The problem this site poses is a mixed surface. Small greasy residues on the target's helices form shallow nonpolar ground, and charged side chains of both signs crowd around it. A binder has to cover the grease without burying a charge that has no partner, and find opposite charges at the rim. The target is 4a-hydroxytetrahydrobiopterin dehydratase from Leptospira, an enzyme that helps recycle a pterin cofactor, and the binder is a nanobody. Every complex here is a computed model, and every binding outcome is a prediction drawn from such models, not a measurement.

Target sequence: MDPSELERIKKRIPSGWEIVSPEEIPVLEKTFHFTSYRSAVEFVNALAAIAEKMDHHPDLILRYNTVKVEVTTHSKKAITELDLSFVEKTEEVFLAL
Starting nanobody sequence: QVQLVESGGGLAQAGGSLRLSCAASGRTDSISSNAWFRQPPGKEREFVAAGFWDLDLTYYADSVKGRFTISRDNAKNTVYLQMNSLKPEDTAVYYCAAAAKGRFRGEGYKIYWGQGTQVTVSS

Computed backbone of the complex, before any changes:
Amino acid sequence: MDPSELERIKKRIPSGWEIVSPEEIPVLEKTFHFTSYRSAVEFVNALAAIAEKMDHHPDLILRYNTVKVEVTTHSKKAITELDLSFVEKTEEVFLAL
Amino acid sequence: QVQLVESGGGLAQAGGSLRLSCAASGRTDSISSNAWFRQPPGKEREFVAAGFWDLDLTYYADSVKGRFTISRDNAKNTVYLQMNSLKPEDTAVYYCAAAAKGRFRGEGYKIYWGQGTQVTVSS
């Protein structure tokens, strides 16, 4: 990824999100914490509904009381505007639930 | 700067209906989603319903799905919760909430709360 593009993306993502690059494909990721497993499951279900509406699907890793959200545009092997929009929507869902 | 005012609460019989209203004022054009929460007596506040308006998506807690409907009249800057088939366990103070997005990408969301309206359902 072009270093200047990476810097632009970092300035546009919400707090707590990181850019990781497994196998040279950049991915936005953040881990969300919950007080219970039930709350974490509800967050996963809400994000699944959002993903279907946006036709853009993250990887969701559910553990006891956390959910790790990872999103990228696989067809472009890059972080695109869809990923940035999804990350913002994820933060909105977390506040609303 | 968003202000929310709930109304429409009161006393209902089991099996009855109520409609709650949440009127918004201030920077209402920044609101992207609305939610309803409730706090039953002696319990923690719990999620009831949400509307994510830019996606035309509504989402409900399992306990109210099929009985409650969230909707919005954008011209009136008002969100509603239509509550049908009321049960005694729906007794709670109901709060409306709004998530408002900042003007610039990356600024995140702020959540605004109303003062709450009491709903009491007797058997």

Numbering runs sequentially along each chain as shown, so it does not follow antibody numbering schemes. In the starting model, the binder's second CDR loop does much of the covering: Phe52, Leu55, Leu57 and Tyr59 lie along target residues from Asn45 to Met54, and Phe52 also reaches Glu92, Val93 and Ala96. Asp54 forms a salt bridge with target Lys89. Ser32 and Ser33 in CDR1 hydrogen-bond to target Glu92, framework residues Phe37 and Phe47 touch target Ala96 and Leu97, and CDR3 contributes Tyr109 against target Glu88 and Glu92. This is the first running best.

The first design carries Y59N, at the end of CDR2, where the binder's Tyr59 rests on target Asn45 and Ala46. Binding of the target by this binder after Y59N is predicted to deteriorate, so the running best stays as it is. Asn59 only grazes Ala46, and Phe52 loses its contact with target Ile50. The likely reason is that a short polar side chain cannot replace the broad face of an aromatic ring.

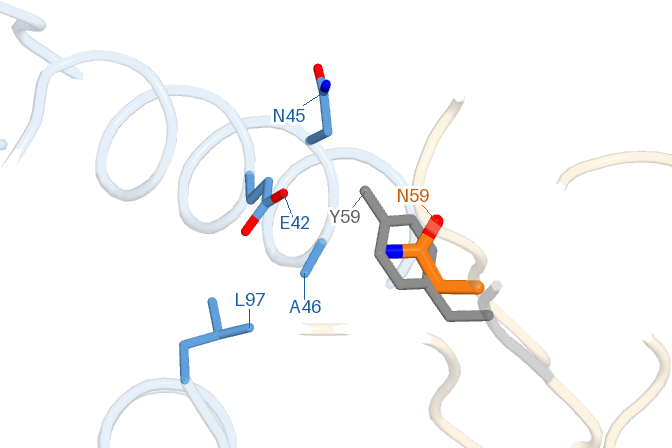
Y59N, with the old side chain in gray, the new one in orange and target residues Glu42, Asn45, Ala46 and Leu97 in blue. Each close-up shows one of several predicted models, with close polar atoms joined by dashes; the text goes by what most predictions agree on, which may be fewer bonds.

The next design has K101G in CDR3. Lys101 of the binder makes only slight contact with target Glu88. Versus the running best, K101G is predicted to bind worse, and it is not carried forward. Gly101 has no steady contact with the target. Phe104 gains a contact with target Arg12, but Ser33 loses its backbone hydrogen bond to Glu92 and Phe52 again loses Ile50. Removing a positive charge near an acidic residue probably contributes.

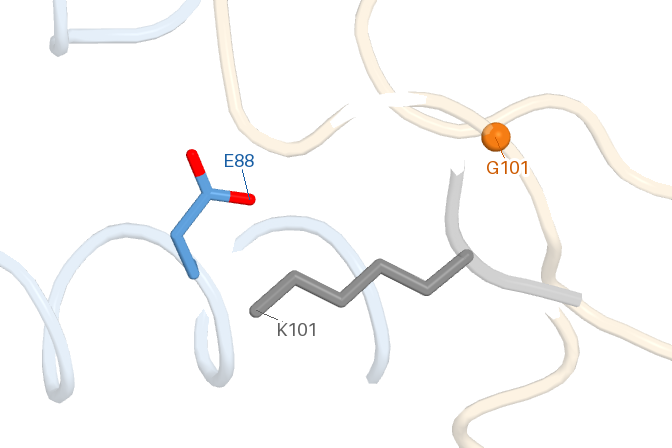
K101G beside target residue Glu88.

F52K changes the middle of CDR2, where the binder's Phe52 packs against target Ile50, Glu92, Val93 and Ala96. Swapped into the running best, the F52K change is predicted to impair binding to the target severely, and the running best is unchanged. The model gives no trustworthy placement for Lys52, so its new contacts cannot be read. A plausible cause is the placing of a charged side chain on largely nonpolar ground, with the like-charged target Lys89 nearby.

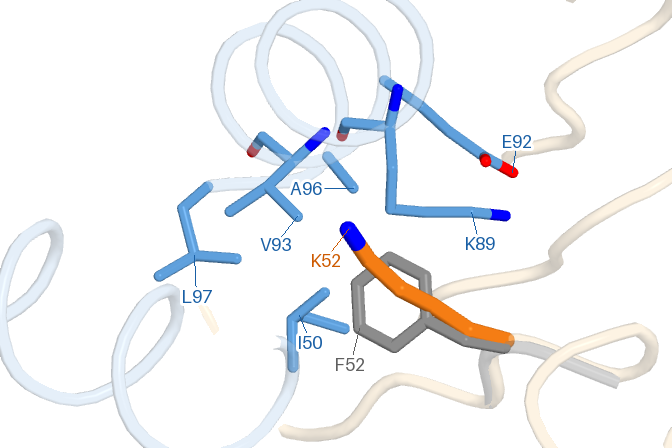
F52K, with the variant laid onto the earlier design's pose, near target residues Ile50, Lys89, Glu92, Val93, Ala96 and Leu97.

F52I tries a smaller nonpolar residue at the same position, in place of the same Phe52 contacts. For the F52I variant, the predicted binding affinity holds steady, and the running best keeps its phenylalanine. Ile52 packs on target Ile50 and Lys89. Elsewhere, Ile111 picks up Ala96 while Phe47 lets go of Leu97. It seems that the position needs a greasy side chain more than it needs an aromatic one.

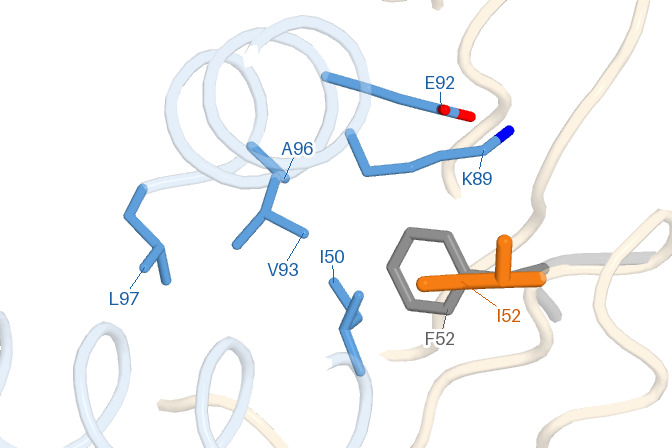
F52I near target residues Ile50, Lys89, Glu92, Val93, Ala96 and Leu97.

D56R also falls in CDR2. The binder's Asp56 touches the target through its backbone, which hydrogen-bonds to target Lys53. Binding of the target by this binder after D56R is predicted to remain comparable, so the running best does not change. Arg56 has only a faint contact with Lys53, and the backbone bond is gone. The aspartate side chain made no listed contact of its own, which may be why reversing its charge costs so little.

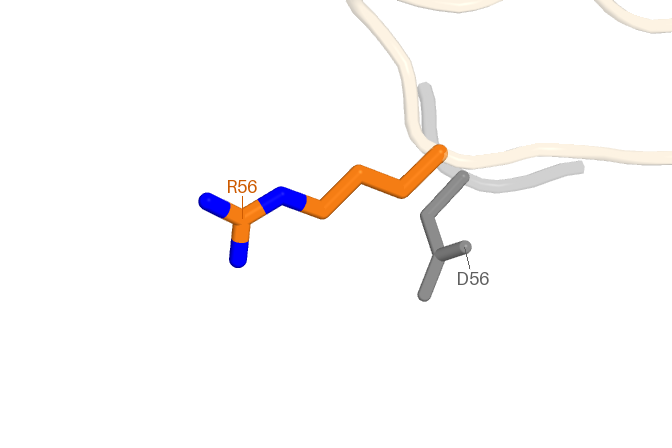
D56R, where no target residue is close enough to be drawn.

With I111V the changes move to the end of CDR3, where the binder's Ile111 lightly brushes target Leu95. Versus the running best, I111V is predicted to bind equally well, and the running best stands. Val111 packs more firmly on Leu95. The two side chains are alike in character and differ little in size, so a similar result is unsurprising.

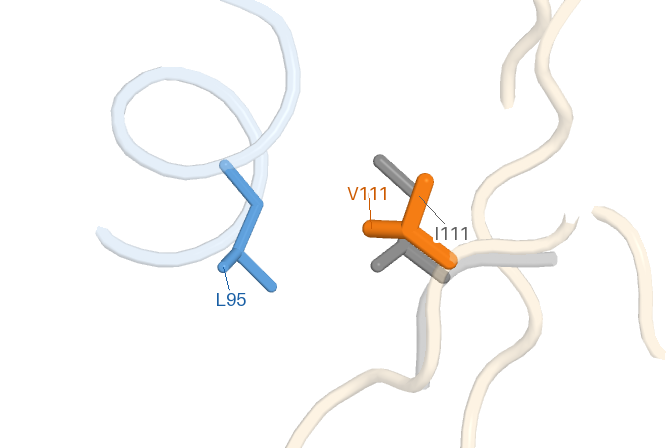
I111V near target residue Leu95.

S32Y is in CDR1, where the binder's Ser32 hydrogen-bonds to target Glu92. Swapped into the running best, the S32Y change is predicted to impair binding to the target, and serine stays. Tyr32 keeps a hydrogen bond to Glu92 and also packs on it, but neighboring Ser33 loses its backbone bond to the same glutamate. The added bulk may disturb an arrangement that suits a small residue.

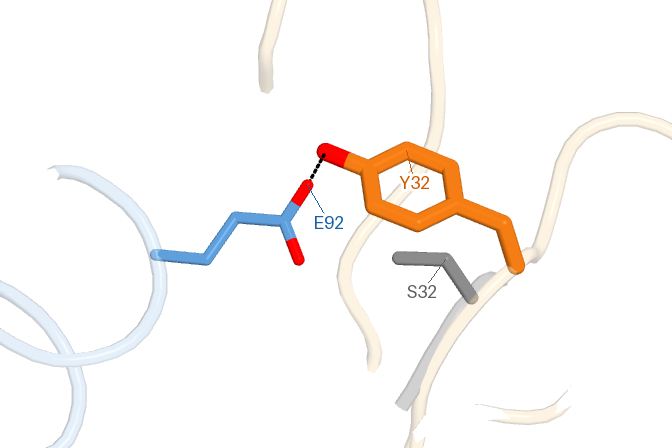
S32Y near target residue Glu92.

R105L replaces a CDR3 arginine that sits close to target Arg12, a pairing of like charges. For the R105L variant, the predicted binding affinity holds steady, and the running best remains as it was. Leu105 packs on Arg12. Losing the repulsion could be expected to help, but any such benefit appears too small to show.

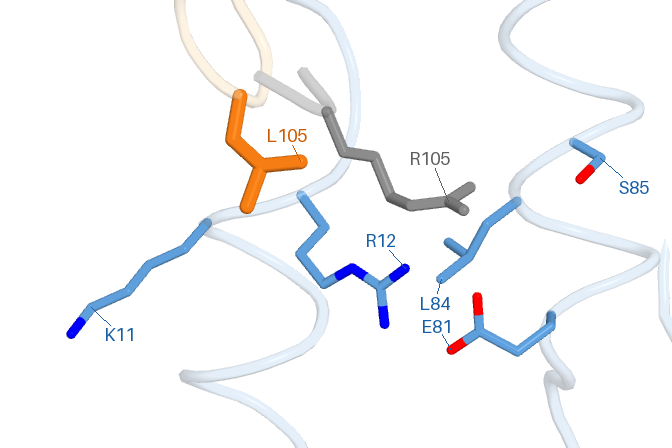
R105L near target residues Lys11, Arg12, Glu81, Leu84 and Ser85.

L57W enlarges a CDR2 residue. The binder's Leu57 packs on target Ala49, Ile50 and Lys53. Binding of the target by this binder after L57W is predicted to deteriorate, and leucine stays in the running best. Trp57 touches Ala46, Ala49 and Ile50 but no longer Lys53, and Asp56 loses its backbone hydrogen bond to Lys53. The indole is probably too bulky for this spot, even though it is nonpolar.

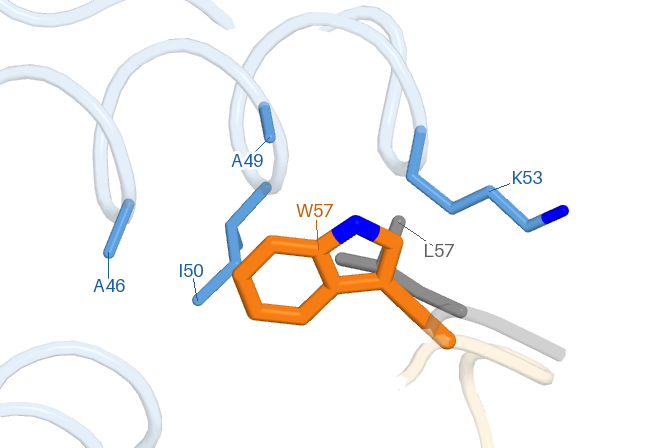
L57W near target residues Ala46, Ala49, Ile50 and Lys53.

I111R returns to the CDR3 position where the binder's Ile111 only brushes target Leu95. Versus the running best, I111R is predicted to bind better, and it becomes the new running best. The Arg111 side chain hydrogen-bonds to the backbone of Leu95 and packs on the same residue, while Asp56 loses its backbone bond to Lys53. The new hydrogen bond may help, but the contacts do not settle how much of the gain it carries.

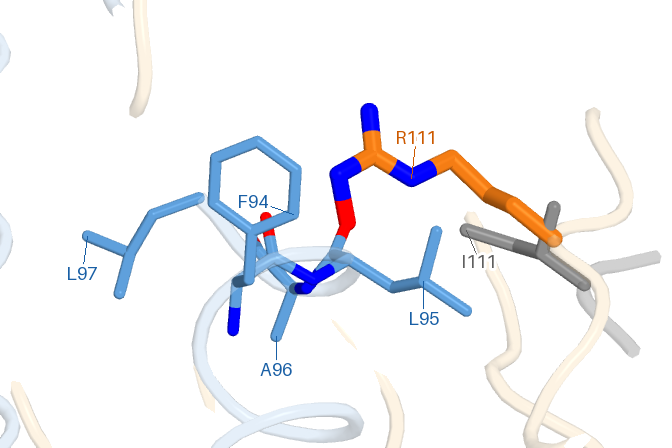
I111R near target residues Phe94, Leu95, Ala96 and Leu97.

R105P is made on that background, in which the binder's Arg105 has no steady contact with the target. Swapped into the running best, the R105P change is not predicted to alter binding to the target, so Arg105 is retained. Pro105 makes no steady contact either, though Tyr109 gains one with target Glu88. A side chain that touches little probably has little to lose.

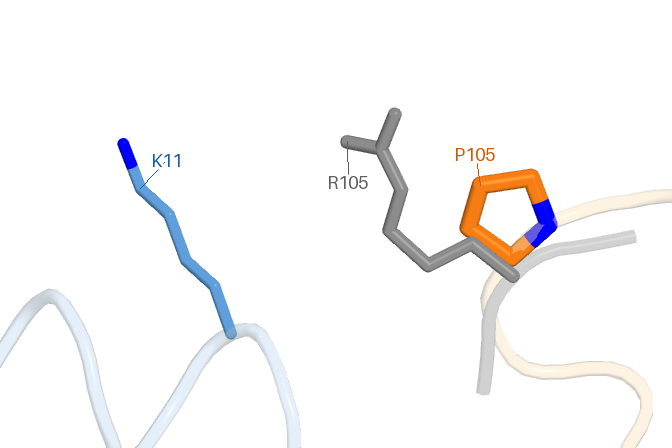
R105P near target residue Lys11.

Y59F removes only the hydroxyl from the binder's Tyr59, which here hydrogen-bonds to target Glu42 and packs on Glu42, Asn45, Ala46 and Leu97. For the Y59F variant, the predicted binding affinity holds steady, and tyrosine remains in the running best. Phe59 packs on Ala46 and Ala49. Asp62 gains a salt bridge with target Arg38 and Tyr109 a contact with Glu88, while Phe52 loses Ile50 and Asp54 no longer sits near the like-charged Glu92. The ring appears to matter more than the hydroxyl.

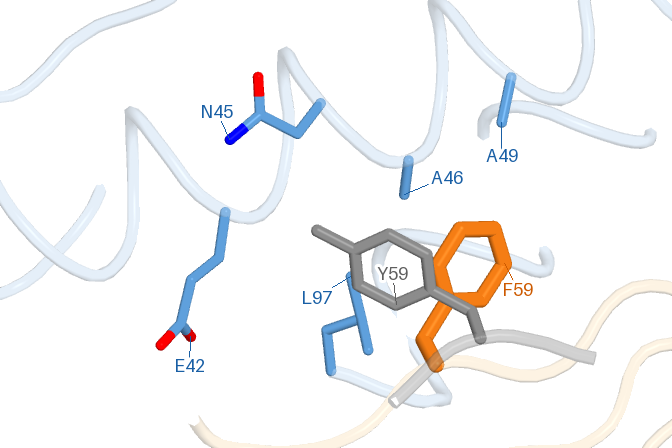
Y59F near target residues Glu42, Asn45, Ala46, Ala49 and Leu97.

A99I enlarges a small residue early in CDR3, where the binder's Ala99 hardly reaches target Glu92. Binding of the target by this binder after A99I is predicted to improve greatly, and the mutation joins I111R in the running best. Ile99 packs on Glu92, Leu95 and Ala96. Ala35 also gains Ala96 and Tyr109 gains Glu88, while Ser33 gives up its backbone bond to Glu92. A larger nonpolar side chain likely covers greasy surface that alanine leaves open.

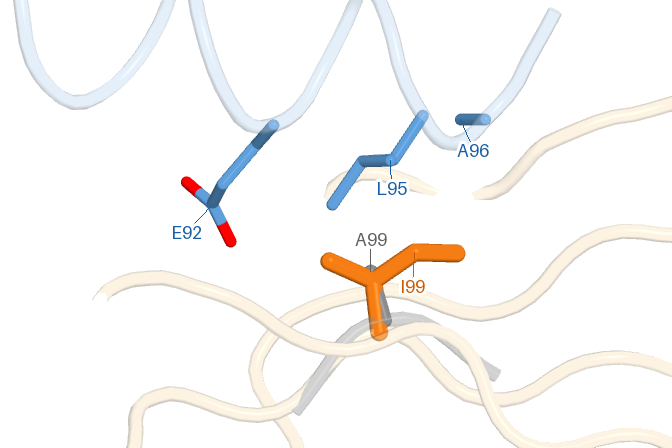
A99I near target residues Glu92, Leu95 and Ala96.

Y109V, later in CDR3, replaces a tyrosine that packs on target Glu88 and Glu92. Versus the running best, Y109V is predicted to bind better, and it is carried forward with the two earlier mutations. Val109 packs on Glu91, Glu92 and Leu95. Around it, Lys101 now packs on Glu88, and Arg105 packs on Leu84 and hydrogen-bonds to Ser85. A compact greasy residue probably suits the ground near Leu95, though the neighbors' new contacts may share in the gain.

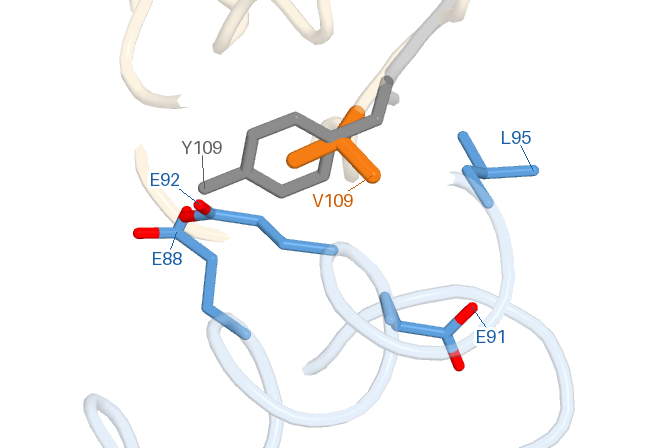
Y109V near target residues Glu88, Glu91, Glu92 and Leu95.

R105P is tried again, now that the binder's Arg105 is busier: it packs on target Arg12 and Leu84, forms a salt bridge with Glu81 and hydrogen-bonds to Ser85, all while sitting near the like charge of Arg12. Swapped into the running best, the R105P change is not predicted to alter binding to the target, and the arginine stays. Pro105 merely grazes Lys11. The lost attractions may be offset by relief from Arg12, but the contacts alone do not prove it.

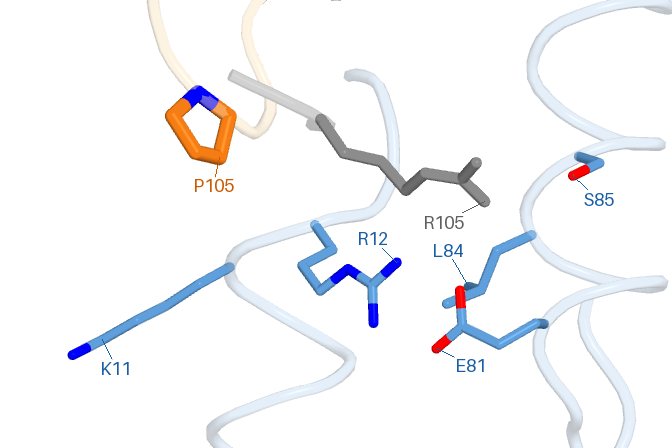
R105P in the background with Val109, near target residues Lys11, Arg12, Glu81, Leu84 and Ser85.

Y59F is also repeated on this background, where the binder's Tyr59 packs on target Glu42, Asn45 and Ala46. For the Y59F variant, the predicted binding affinity holds steady, leaving the running best unchanged. Phe59 packs on Ala46 and Ala49, while Phe52 loses Ile50 and Val109 loses Leu95. Once more, an aromatic ring without the hydroxyl seems to be enough.

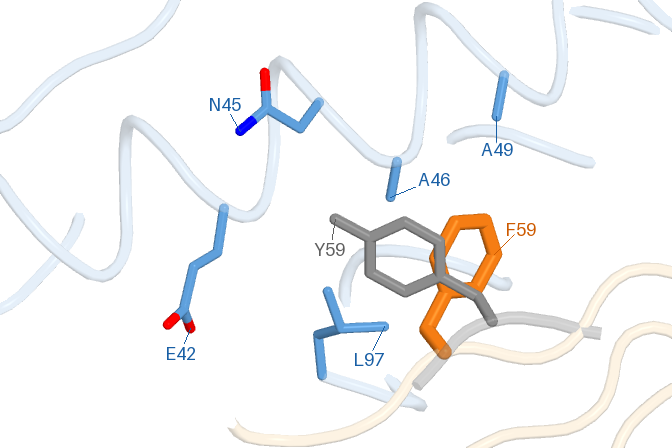
Y59F in the background with Val109, near target residues Glu42, Asn45, Ala46, Ala49 and Leu97.

R111L tests the arginine introduced earlier, which hydrogen-bonds to the backbone of target Leu95 and packs on that residue. Binding of the target by this binder after R111L is predicted to remain comparable, and Arg111 stays. Leu111 keeps the packing on Leu95 without the hydrogen bond. Nonpolar contact may therefore be sufficient here, at least in this background.

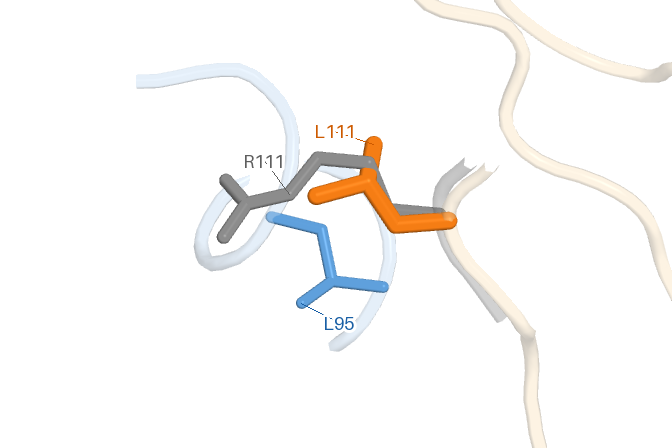
R111L near target residue Leu95.

I99A reverses an earlier mutation, taking away the binder's Ile99 and its packing on target Glu92, Leu95 and Ala96. Versus the running best, I99A is predicted to bind worse, so isoleucine is kept. Ala99 has no steady contact with the target, Phe47 loses Ala96 and Leu55 loses Lys53. The loss fits the view that nonpolar bulk at this position is useful.

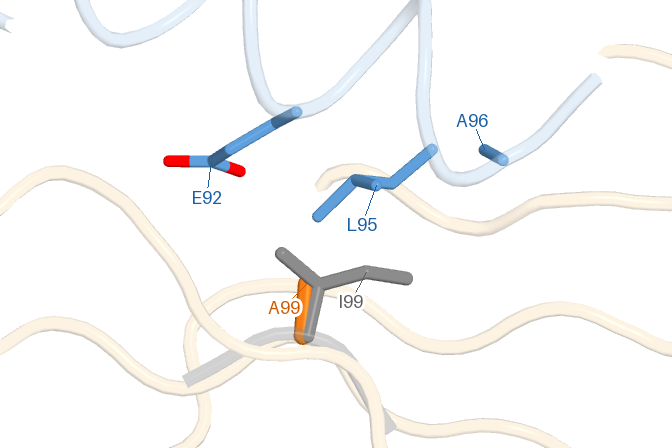
I99A near target residues Glu92, Leu95 and Ala96.

The overall best is the running best that carries I111R, A99I and Y109V, and it is predicted to bind far better than the starting nanobody.

Best nanobody sequence: QVQLVESGGGLAQAGGSLRLSCAASGRTDSISSNAWFRQPPGKEREFVAAGFWDLDLTYYADSVKGRFTISRDNAKNTVYLQMNSLKPEDTAVYYCAAIAKGRFRGEGVKRYWGQGTQVTVSS

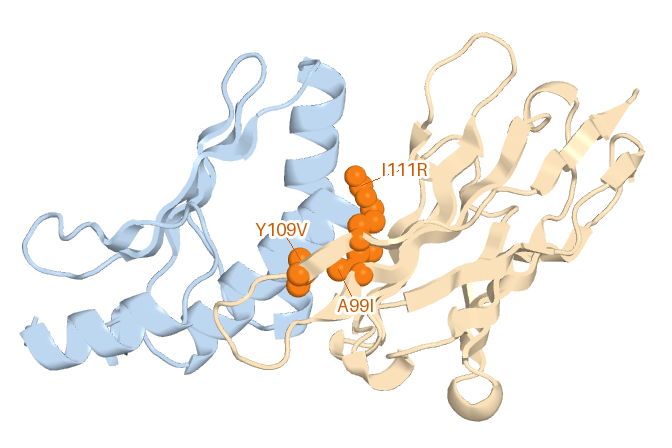
The whole complex, with the target in pale blue, the nanobody in pale orange and the side chains that differ from the start shown as orange spheres.

What this target wants from a binder, as far as the predictions show, is nonpolar cover over the helix surface around Ala46, Ile50, Leu95 and Ala96, with charge kept to the rim. In the binder, position 99 favors isoleucine over alanine, a preference seen when the mutation is made and again when it is reversed. Position 52 accepts phenylalanine or isoleucine but not lysine. Position 59 wants an aromatic ring, with or without the hydroxyl, and asparagine falls short. Leucine suits position 57 better than tryptophan, so more grease is not always better. At 109, valine is favored over tyrosine, although contacts shift around it too.

Polar contacts need more caution. Serine is favored over tyrosine at 32, and lysine over glycine at 101, near target Glu88. Arginine at 111 improves on isoleucine in one background, yet leucine matches it in a later one, so its hydrogen bond is not clearly essential. Positions 56 and 105 tolerate the changes tried, even where a salt bridge is lost at 105. The predictions favor filling the greasy ground with side chains that fit, and avoiding a charge at its center, excess bulk at 32 and 57, and the assumption that every visible contact earns its keep.